The target was the DUF7166 domain-containing protein.

Target sequence: MTPEQKEKLNNIVLTLYAVKENKSQTYTYKDTLTVTYAGEIEHTYEVDREKHLESMIEWAIDQIEQHFDLDEEE

Starting nanobody, numbered sequentially along the chain: QVQLQQSGGGLVQAGGSLRLSCAASGRTSRIGAVGWFRQAPGKEREFVGGIRIVLDVTTYADSVRGRFTISRDDAKATVYLQMNSLKPEDTAVYYCATLRPSGNSISESNAKIWGQGTQVTVSS

Backbone model:
């Protein structure tokens, strides 16, 4: 495992611990989309914990797949 | 791998409507978000709208809010852009893209896979 992969894995684990420990009824999400030469678009909304957990699980899977070669075929 | 196939563009009179399709193939269960972008000749690409799949939340640029609607058909792995009350200023090549769920934000910098583009032309 490369130093970069170790750093990414540590960041994933740390983030998941924070998700596990930060229990709330709602979570505030803010989608910021930078439109080149047109400024930023912001959309703030709230999600319940079930949606938040599903979203963070998807994020973690994406980070693992992006930075680690889990496929056995090359 | 995911591939995006776009369809539904064309020529329409001002005030008319079109529906664009963005059909995904491959490992489609890994698509967390889809964004729609457009680029008119001689202009920079701009965000039109996006959808977070799991959260089922849509976001729109101010220029299209109230006129454009994003929807999806999960069985067909397809995201749609319904464009109503079209104006000549909406003339552009429209692109869909899968977006990486980076810190629960939608961003053009998080685009992973782009569709091939479809031309929309709105005549006066």
């Amino acid at each position: 495992m490369t130093p970069e992969q170790k750093e990414k894995l540590n960041n994933i684990v740390l983030t998941l611990y924070a998700v596990k420990e930060n229990k709330s009824q709602t979570y505030t999400y803010k989608d910021t989309l930078t439109v080149t030469y047109a400024g930023e678009i912001e959309h703030t909304y709230e999600v319940d914990r079930e949606k938040h957990l599903e979203s963070m699980i998807e994020w973690a899977i994406d980070q693992i797949e992006q930075h680690f070669d889990l496929d056995e075929e090359e | 791998q995911v591939q995006l196939q776009q369809s539904g563009g064309g020529l329409v009179q001002a005030g008319g409507s079109l529906r664009l399709s963005c059909a995904a193939s491959g490992r489609t269960s890994r698509i967390g978000a889809v964004g729609w972008f457009r680029q008119a000749p001689g202009k920079e690409r701009e965000f039109v709208g996006g959808i977070r799949i799991v959260l089922d939340v849509t976001t729109y640029a101010d220029s299209v809010r109230g006129r454009f609607t994003i929807s999806r058909d999960d069985a067909k792995a397809t995201v749609y852009l319904q464009m109503n009350s079209l104006k000549p200023e909406d003339t552009a090549v429209y692109y869909c893209a899968t977006l990486r769920p980076s810190g629960n934000s939608i961003s053009e910098s998080n685009a992973k896979i782009w569709g091939q583009g479809t031309q929309v032309t709105v005549s006066s």

All structures and effects on binding came from prediction, and none was measured.

## Round 1: Gly103

Introduced into the starting design, the first baseline, serine in place of Gly103 produced no net change in predicted binding and was not kept. The CDR3 glycine had only grazed target Trp59, and serine found no lasting partner. New contacts nearby in CDR3 apparently offset losses in CDR2 and the framework.

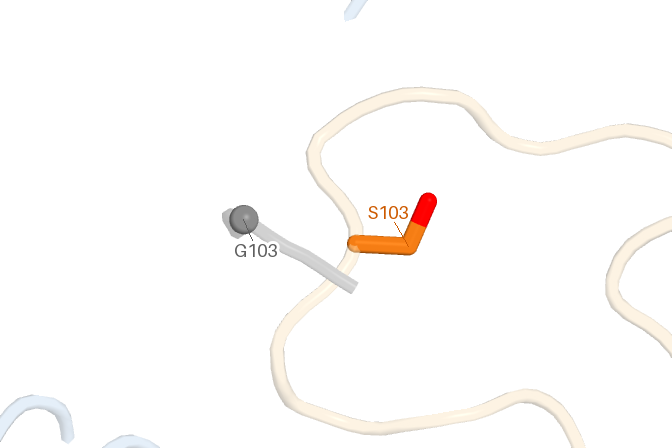
Serine (orange) in place of Gly103 (gray), with the old binder overlaid on the new pose and no target residue (blue in close-ups) near enough to draw. Throughout, dashed lines are the polar contacts of just the one model drawn; some don't hold up in repeat predictions, and the text doesn't count them.

## Round 2: Arg30

As a variant of the baseline, threonine in place of Arg30 was an equally effective binder in the model and was set aside. It gave up CDR1's salt bridge to target Glu65 without replacing it, suggesting that this charge pair contributed little.

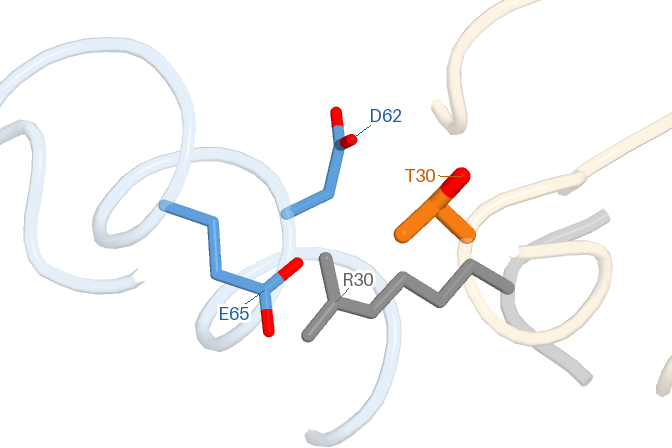
Threonine in place of Arg30, with target Asp62 and Glu65.

## Round 3: Val54 and Ile106

A variant with leucine in place of Val54 and tryptophan in place of Ile106 was the stronger predicted binder and became the baseline. In CDR2, leucine kept the backbone hydrogen bond to target Lys51 and the contact with Glu54, and also reached Ser55. In CDR3, tryptophan retained isoleucine's contact with target Leu33, trading the one with Asp31 for a backbone-to-backbone hydrogen bond with Thr32. The pose shifted, and binder Ser102 engaged target Trp59 and Asp62. Neither edit could be credited alone.

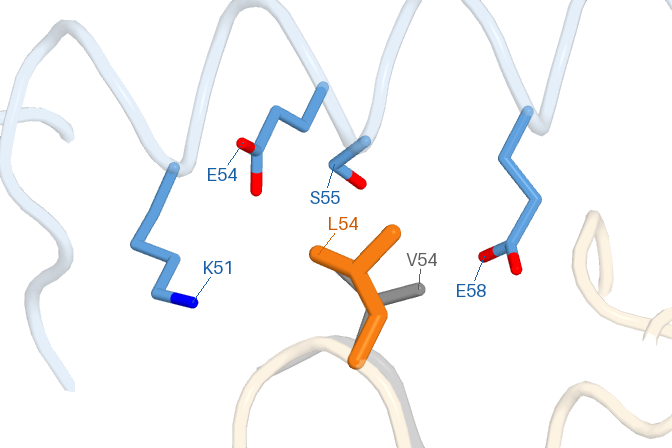
Leucine in place of Val54, with target Lys51, Glu54, Ser55 and Glu58.

## Round 4: Arg100

Lysine in place of Arg100 was predicted to reduce affinity and was dropped. The CDR3 arginine had lain against target Asp62 and Gln66, forming a salt bridge with the aspartate, whereas lysine held neither steadily. Positive charge alone was evidently not enough.

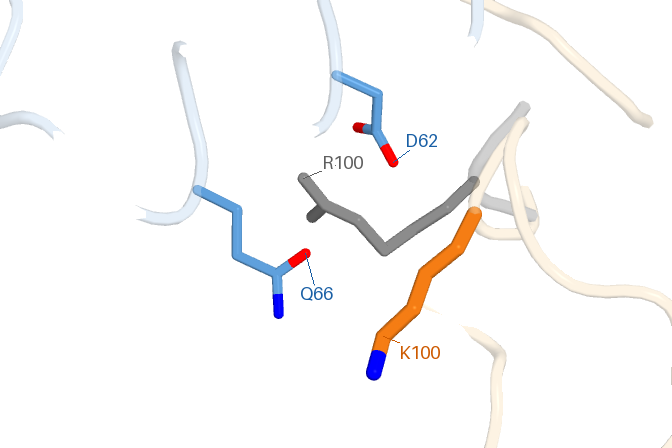
Lysine in place of Arg100, with target Asp62 and Gln66.

## Round 5: Ala33

With methionine in place of Ala33, the binder was expected to hold the target more tightly, and the edit joined the baseline. Neither CDR1 residue made a persistent contact with the target, so the contacts did not explain the gain.

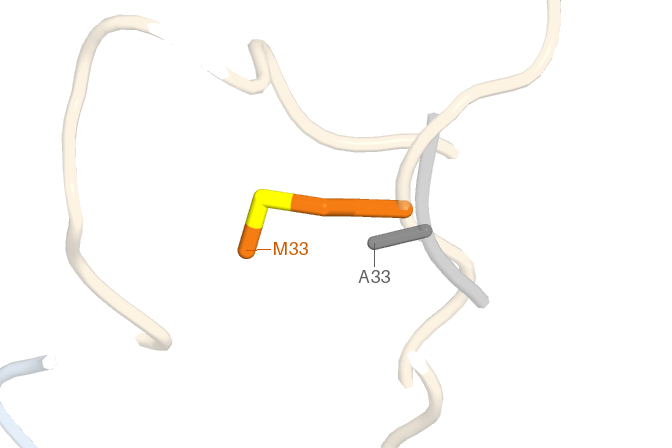
Methionine in place of Ala33, with no target residue near enough to draw.

## Round 6: Leu54

With isoleucine in place of Leu54, predicted binding stayed where it was, and leucine remained. Both isomers made the backbone hydrogen bond to target Lys51 and rested against Glu54 and Glu58, so the position of the branch seemed unimportant.

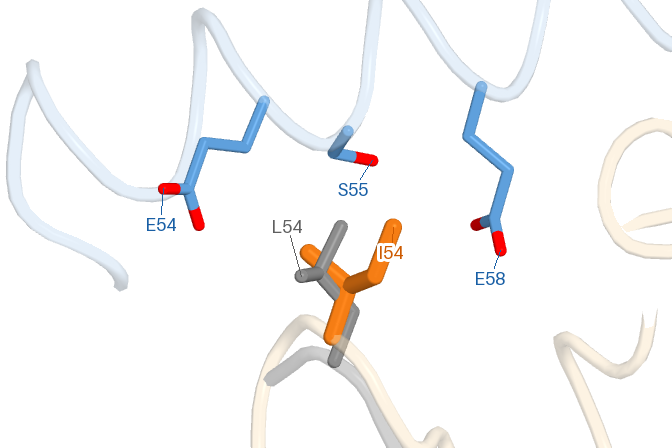
Isoleucine in place of Leu54, with target Glu54, Ser55 and Glu58.

## Round 7: Gly32 and Trp106

Serine in place of Gly32 and proline in place of Trp106 together produced a large loss in predicted binding and were discarded. In CDR1, serine pressed against target Glu58, which glycine had only brushed. Proline, which has no backbone NH to donate, touched target Asp31 but lost the Thr32 hydrogen bond and the Leu33 contact. Binder Ser102 also lost its contact with target Trp59 and its hydrogen bonds to Asp62. Either edit could have been responsible.

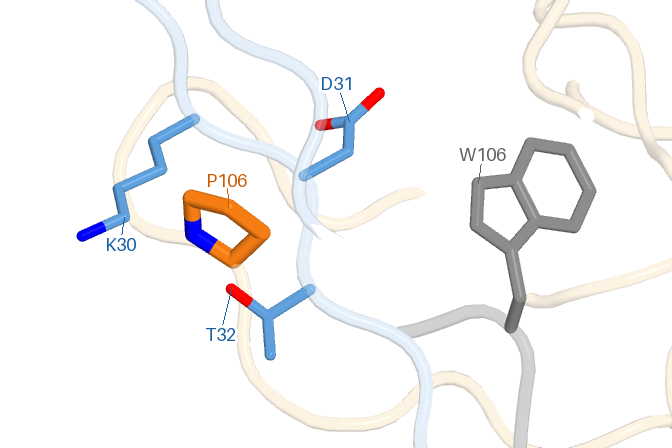
Proline in place of Trp106, with the old binder overlaid on the new pose and target Lys30, Asp31 and Thr32 drawn.

## Round 8: Gly32

The variant with arginine in place of Gly32 was a far weaker binder in the model and was dropped. Arginine formed a salt bridge with target Glu58, but binder Pro101 lost its contact with that glutamate, and Ser102 lost its contact with target Trp59 and its backbone bond to Asp62. A side chain here probably crowded CDR3 out of its place on the target's helix.

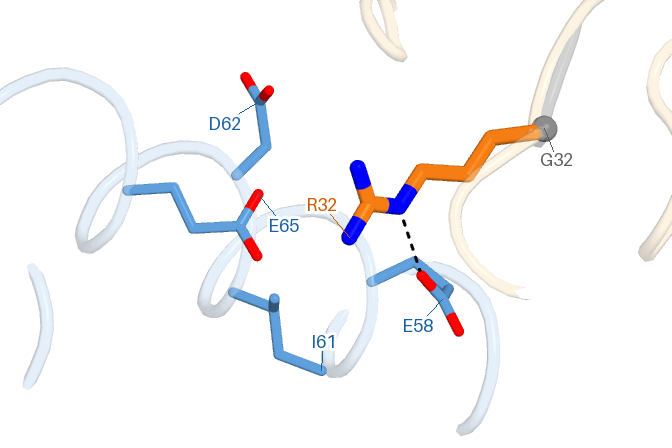
Arginine in place of Gly32, with target Glu58, Ile61, Asp62 and Glu65.

## Round 9: Arg100

Built from the baseline, the variant with histidine in place of Arg100 was the stronger predicted binder and was carried forward. Histidine exchanged the salt bridge to target Asp62 for a hydrogen bond and lay against both Asp62 and Gln66. Given the lysine result, a flat, hydrogen-bonding group seemed to matter more than charge, and the compact ring may have fitted best.

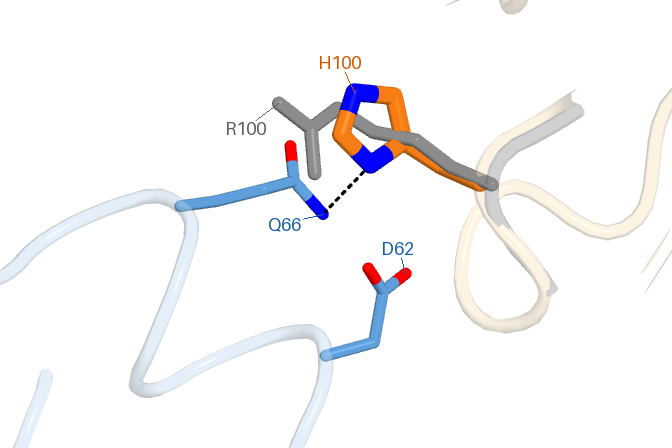
Histidine in place of Arg100, with target Asp62 and Gln66.

## Round 10: Trp106

Proline in place of Trp106, this time alone, was predicted to reduce affinity sharply and was rejected. Tryptophan had bonded to the backbone of target Thr32 and covered Leu33, but the variant could not be placed reliably on the target. Proline probably disrupted the backbone pairing with that strand, which could also account for round 7.

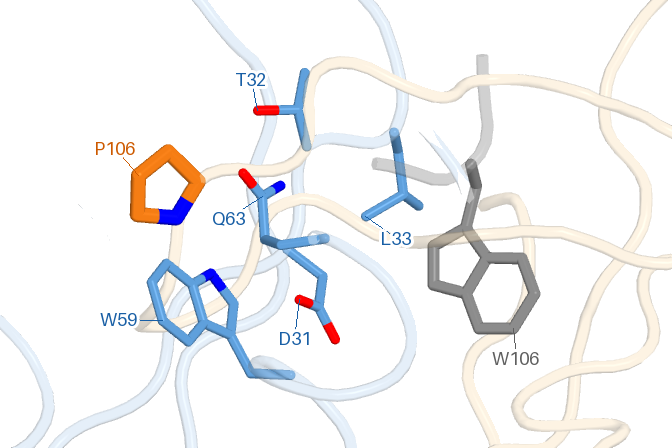
Proline in place of Trp106, with the variant overlaid on the earlier pose and target Asp31, Thr32, Leu33, Trp59 and Gln63 drawn.

## Round 11: Leu55

With isoleucine in place of Leu55, the binder was expected to hold on about as tightly, and the baseline stood. The CDR2 leucine had nestled among target Tyr29, Tyr45, Val47 and Lys51. Isoleucine kept only Lys51, taking over the backbone hydrogen bond from binder Leu54. The contacts left it unclear why losing that hydrophobic packing cost nothing.

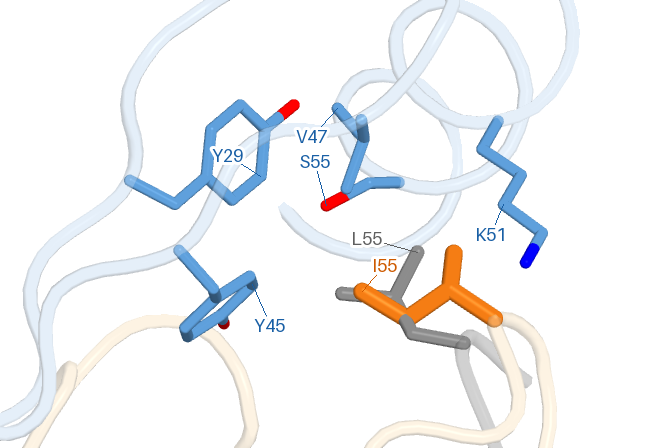
Isoleucine in place of Leu55, with target Tyr29, Tyr45, Val47, Lys51 and Ser55.

## Round 12: Arg30 and His100

With serine in place of Arg30 and arginine in place of His100, predicted binding got worse, and neither edit was kept. Serine lost the salt bridge to target Glu65, while arginine restored the one to Asp62 at the expense of histidine's hydrogen bond. Rounds 2 and 9 pointed to removal of the histidine as the likelier cause.

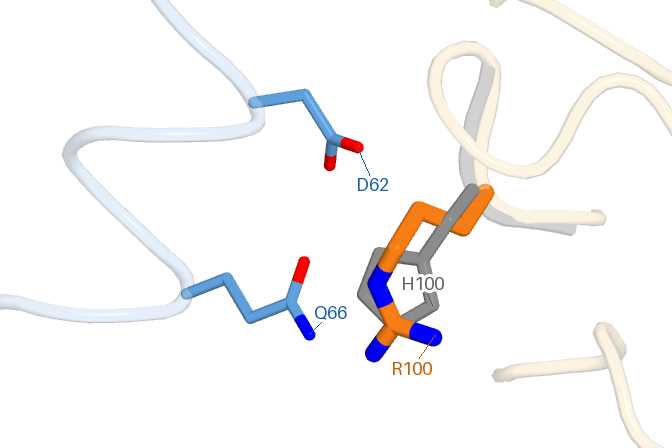
Arginine in place of His100, with target Asp62 and Gln66.

## Round 13: Pro101 and Ser105

Leucine in place of Pro101 and arginine in place of Ser105 produced a loss in predicted binding and were set aside. Leucine kept proline's contacts with target Glu58 and Asp62, adding Trp59 and a backbone bond to Asp62. Where serine had skimmed target Asp31 and Thr32, arginine leaned on Thr32 and formed a salt bridge with Glu40. However, binder His100 lost target Asp62, and Ser102 lost Trp59. Removing the rigid proline may have rearranged CDR3, though the edits were not separated.

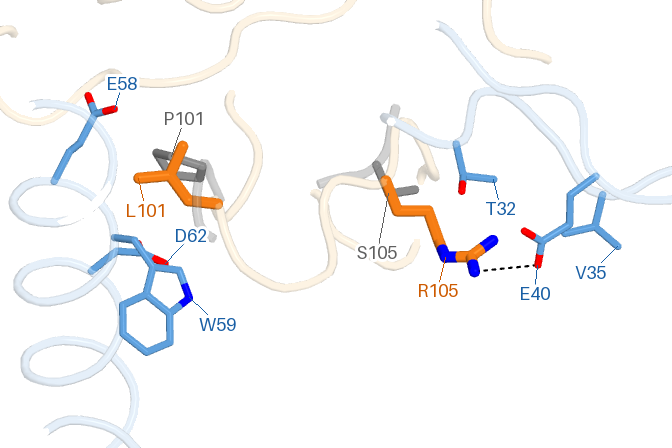
Leucine in place of Pro101 and arginine in place of Ser105, with target Thr32, Val35, Glu40, Glu58, Trp59 and Asp62.

## Round 14: Gly32 and Ser105

The variant with leucine in place of Gly32 and threonine in place of Ser105 was a much weaker predicted binder and was discarded. Leucine met target Glu58, and threonine hydrogen-bonded to the backbone of target Thr32. Meanwhile, binder Leu54, Leu55 and Ser102 lost contact with target Glu54, Val47 and Gln63, respectively. Crowding at position 32 would fit round 8, but threonine's share was unknown.

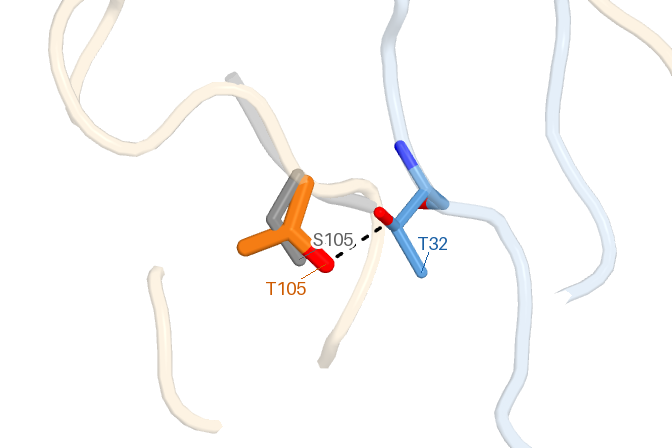
Threonine in place of Ser105, with target Thr32.

## Round 15: Ser105

The variant with lysine in place of Ser105 was the stronger binder in the model and became the baseline. Serine had lightly touched target Asp31 and Thr32, and lysine only grazed Thr32, so direct contacts offered no explanation. Long-range attraction to the acidic target was possible, although arginine here had been part of a losing pair.

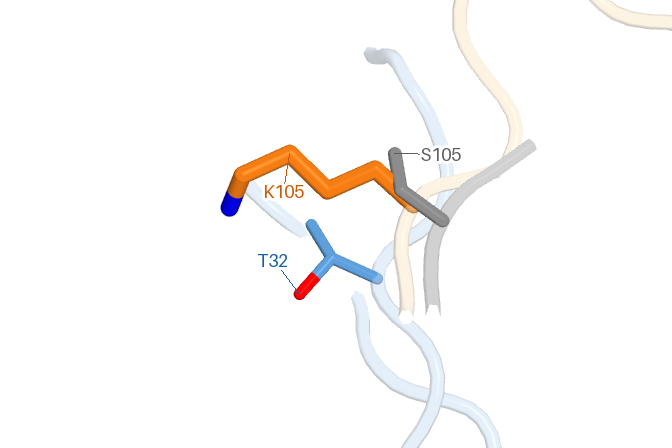
Lysine in place of Ser105, with target Thr32.

## Round 16: Ser102

Asparagine in place of Ser102 was predicted to reduce affinity greatly and was not kept. Serine had sat against target Trp59, Asp62 and Gln63, hydrogen-bonding to Asp62, Gln63 and Gln66. Asparagine made only glancing contact with all four, and a new salt bridge from binder Lys112 to target Asp62 did not compensate. The larger amide probably could not fit where the hydroxyl had.

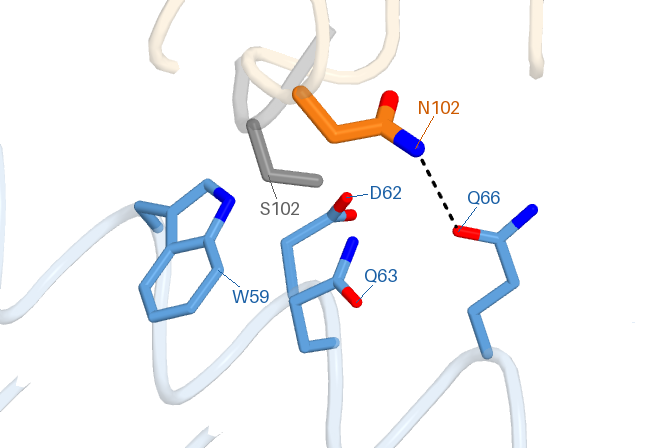
Asparagine in place of Ser102, with target Trp59, Asp62, Gln63 and Gln66.

## What the predictions favored

The best design came from round 15 and carried Met33, Leu54, His100, Lys105 and Trp106. It had a confidently modelled interface and was predicted to bind far better than the start.

Final sequence: QVQLQQSGGGLVQAGGSLRLSCAASGRTSRIGMVGWFRQAPGKEREFVGGIRILLDVTTYADSVRGRFTISRDDAKATVYLQMNSLKPEDTAVYYCATLHPSGNKWSESNAKIWGQGTQVTVSS

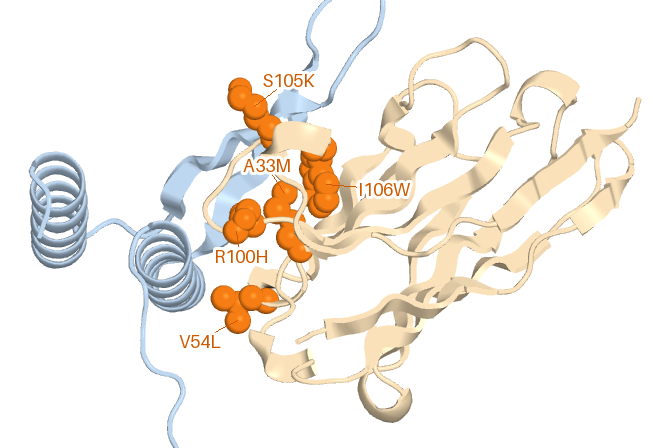
The final complex, with the target pale blue, the binder pale orange and the side chains that differ from the start as orange spheres.

Against the target's helix, the predictions favored histidine at binder position 100 for Asp62 and Gln66, proline retained at 101, and a small hydroxyl at 102 between Trp59, Asp62 and Gln63. Along the target's strand, they favored backbone pairing of binder Asn104 and Trp106 with Thr32. Methionine at 33 and lysine at 105 helped for unclear reasons.

In CDR2, leucine or isoleucine served at 54 and 55, beside target Lys51. The untested binder residues Phe47, Arg52, Val57 and Thr59 covered target Asp31, Leu33, His43 and Tyr45.

The predictions argued against replacing binder Gly32, and against lysine at 100, asparagine at 102 and proline at 106. Extra salt bridges did not pay when CDR3 lost its close fit to the helix.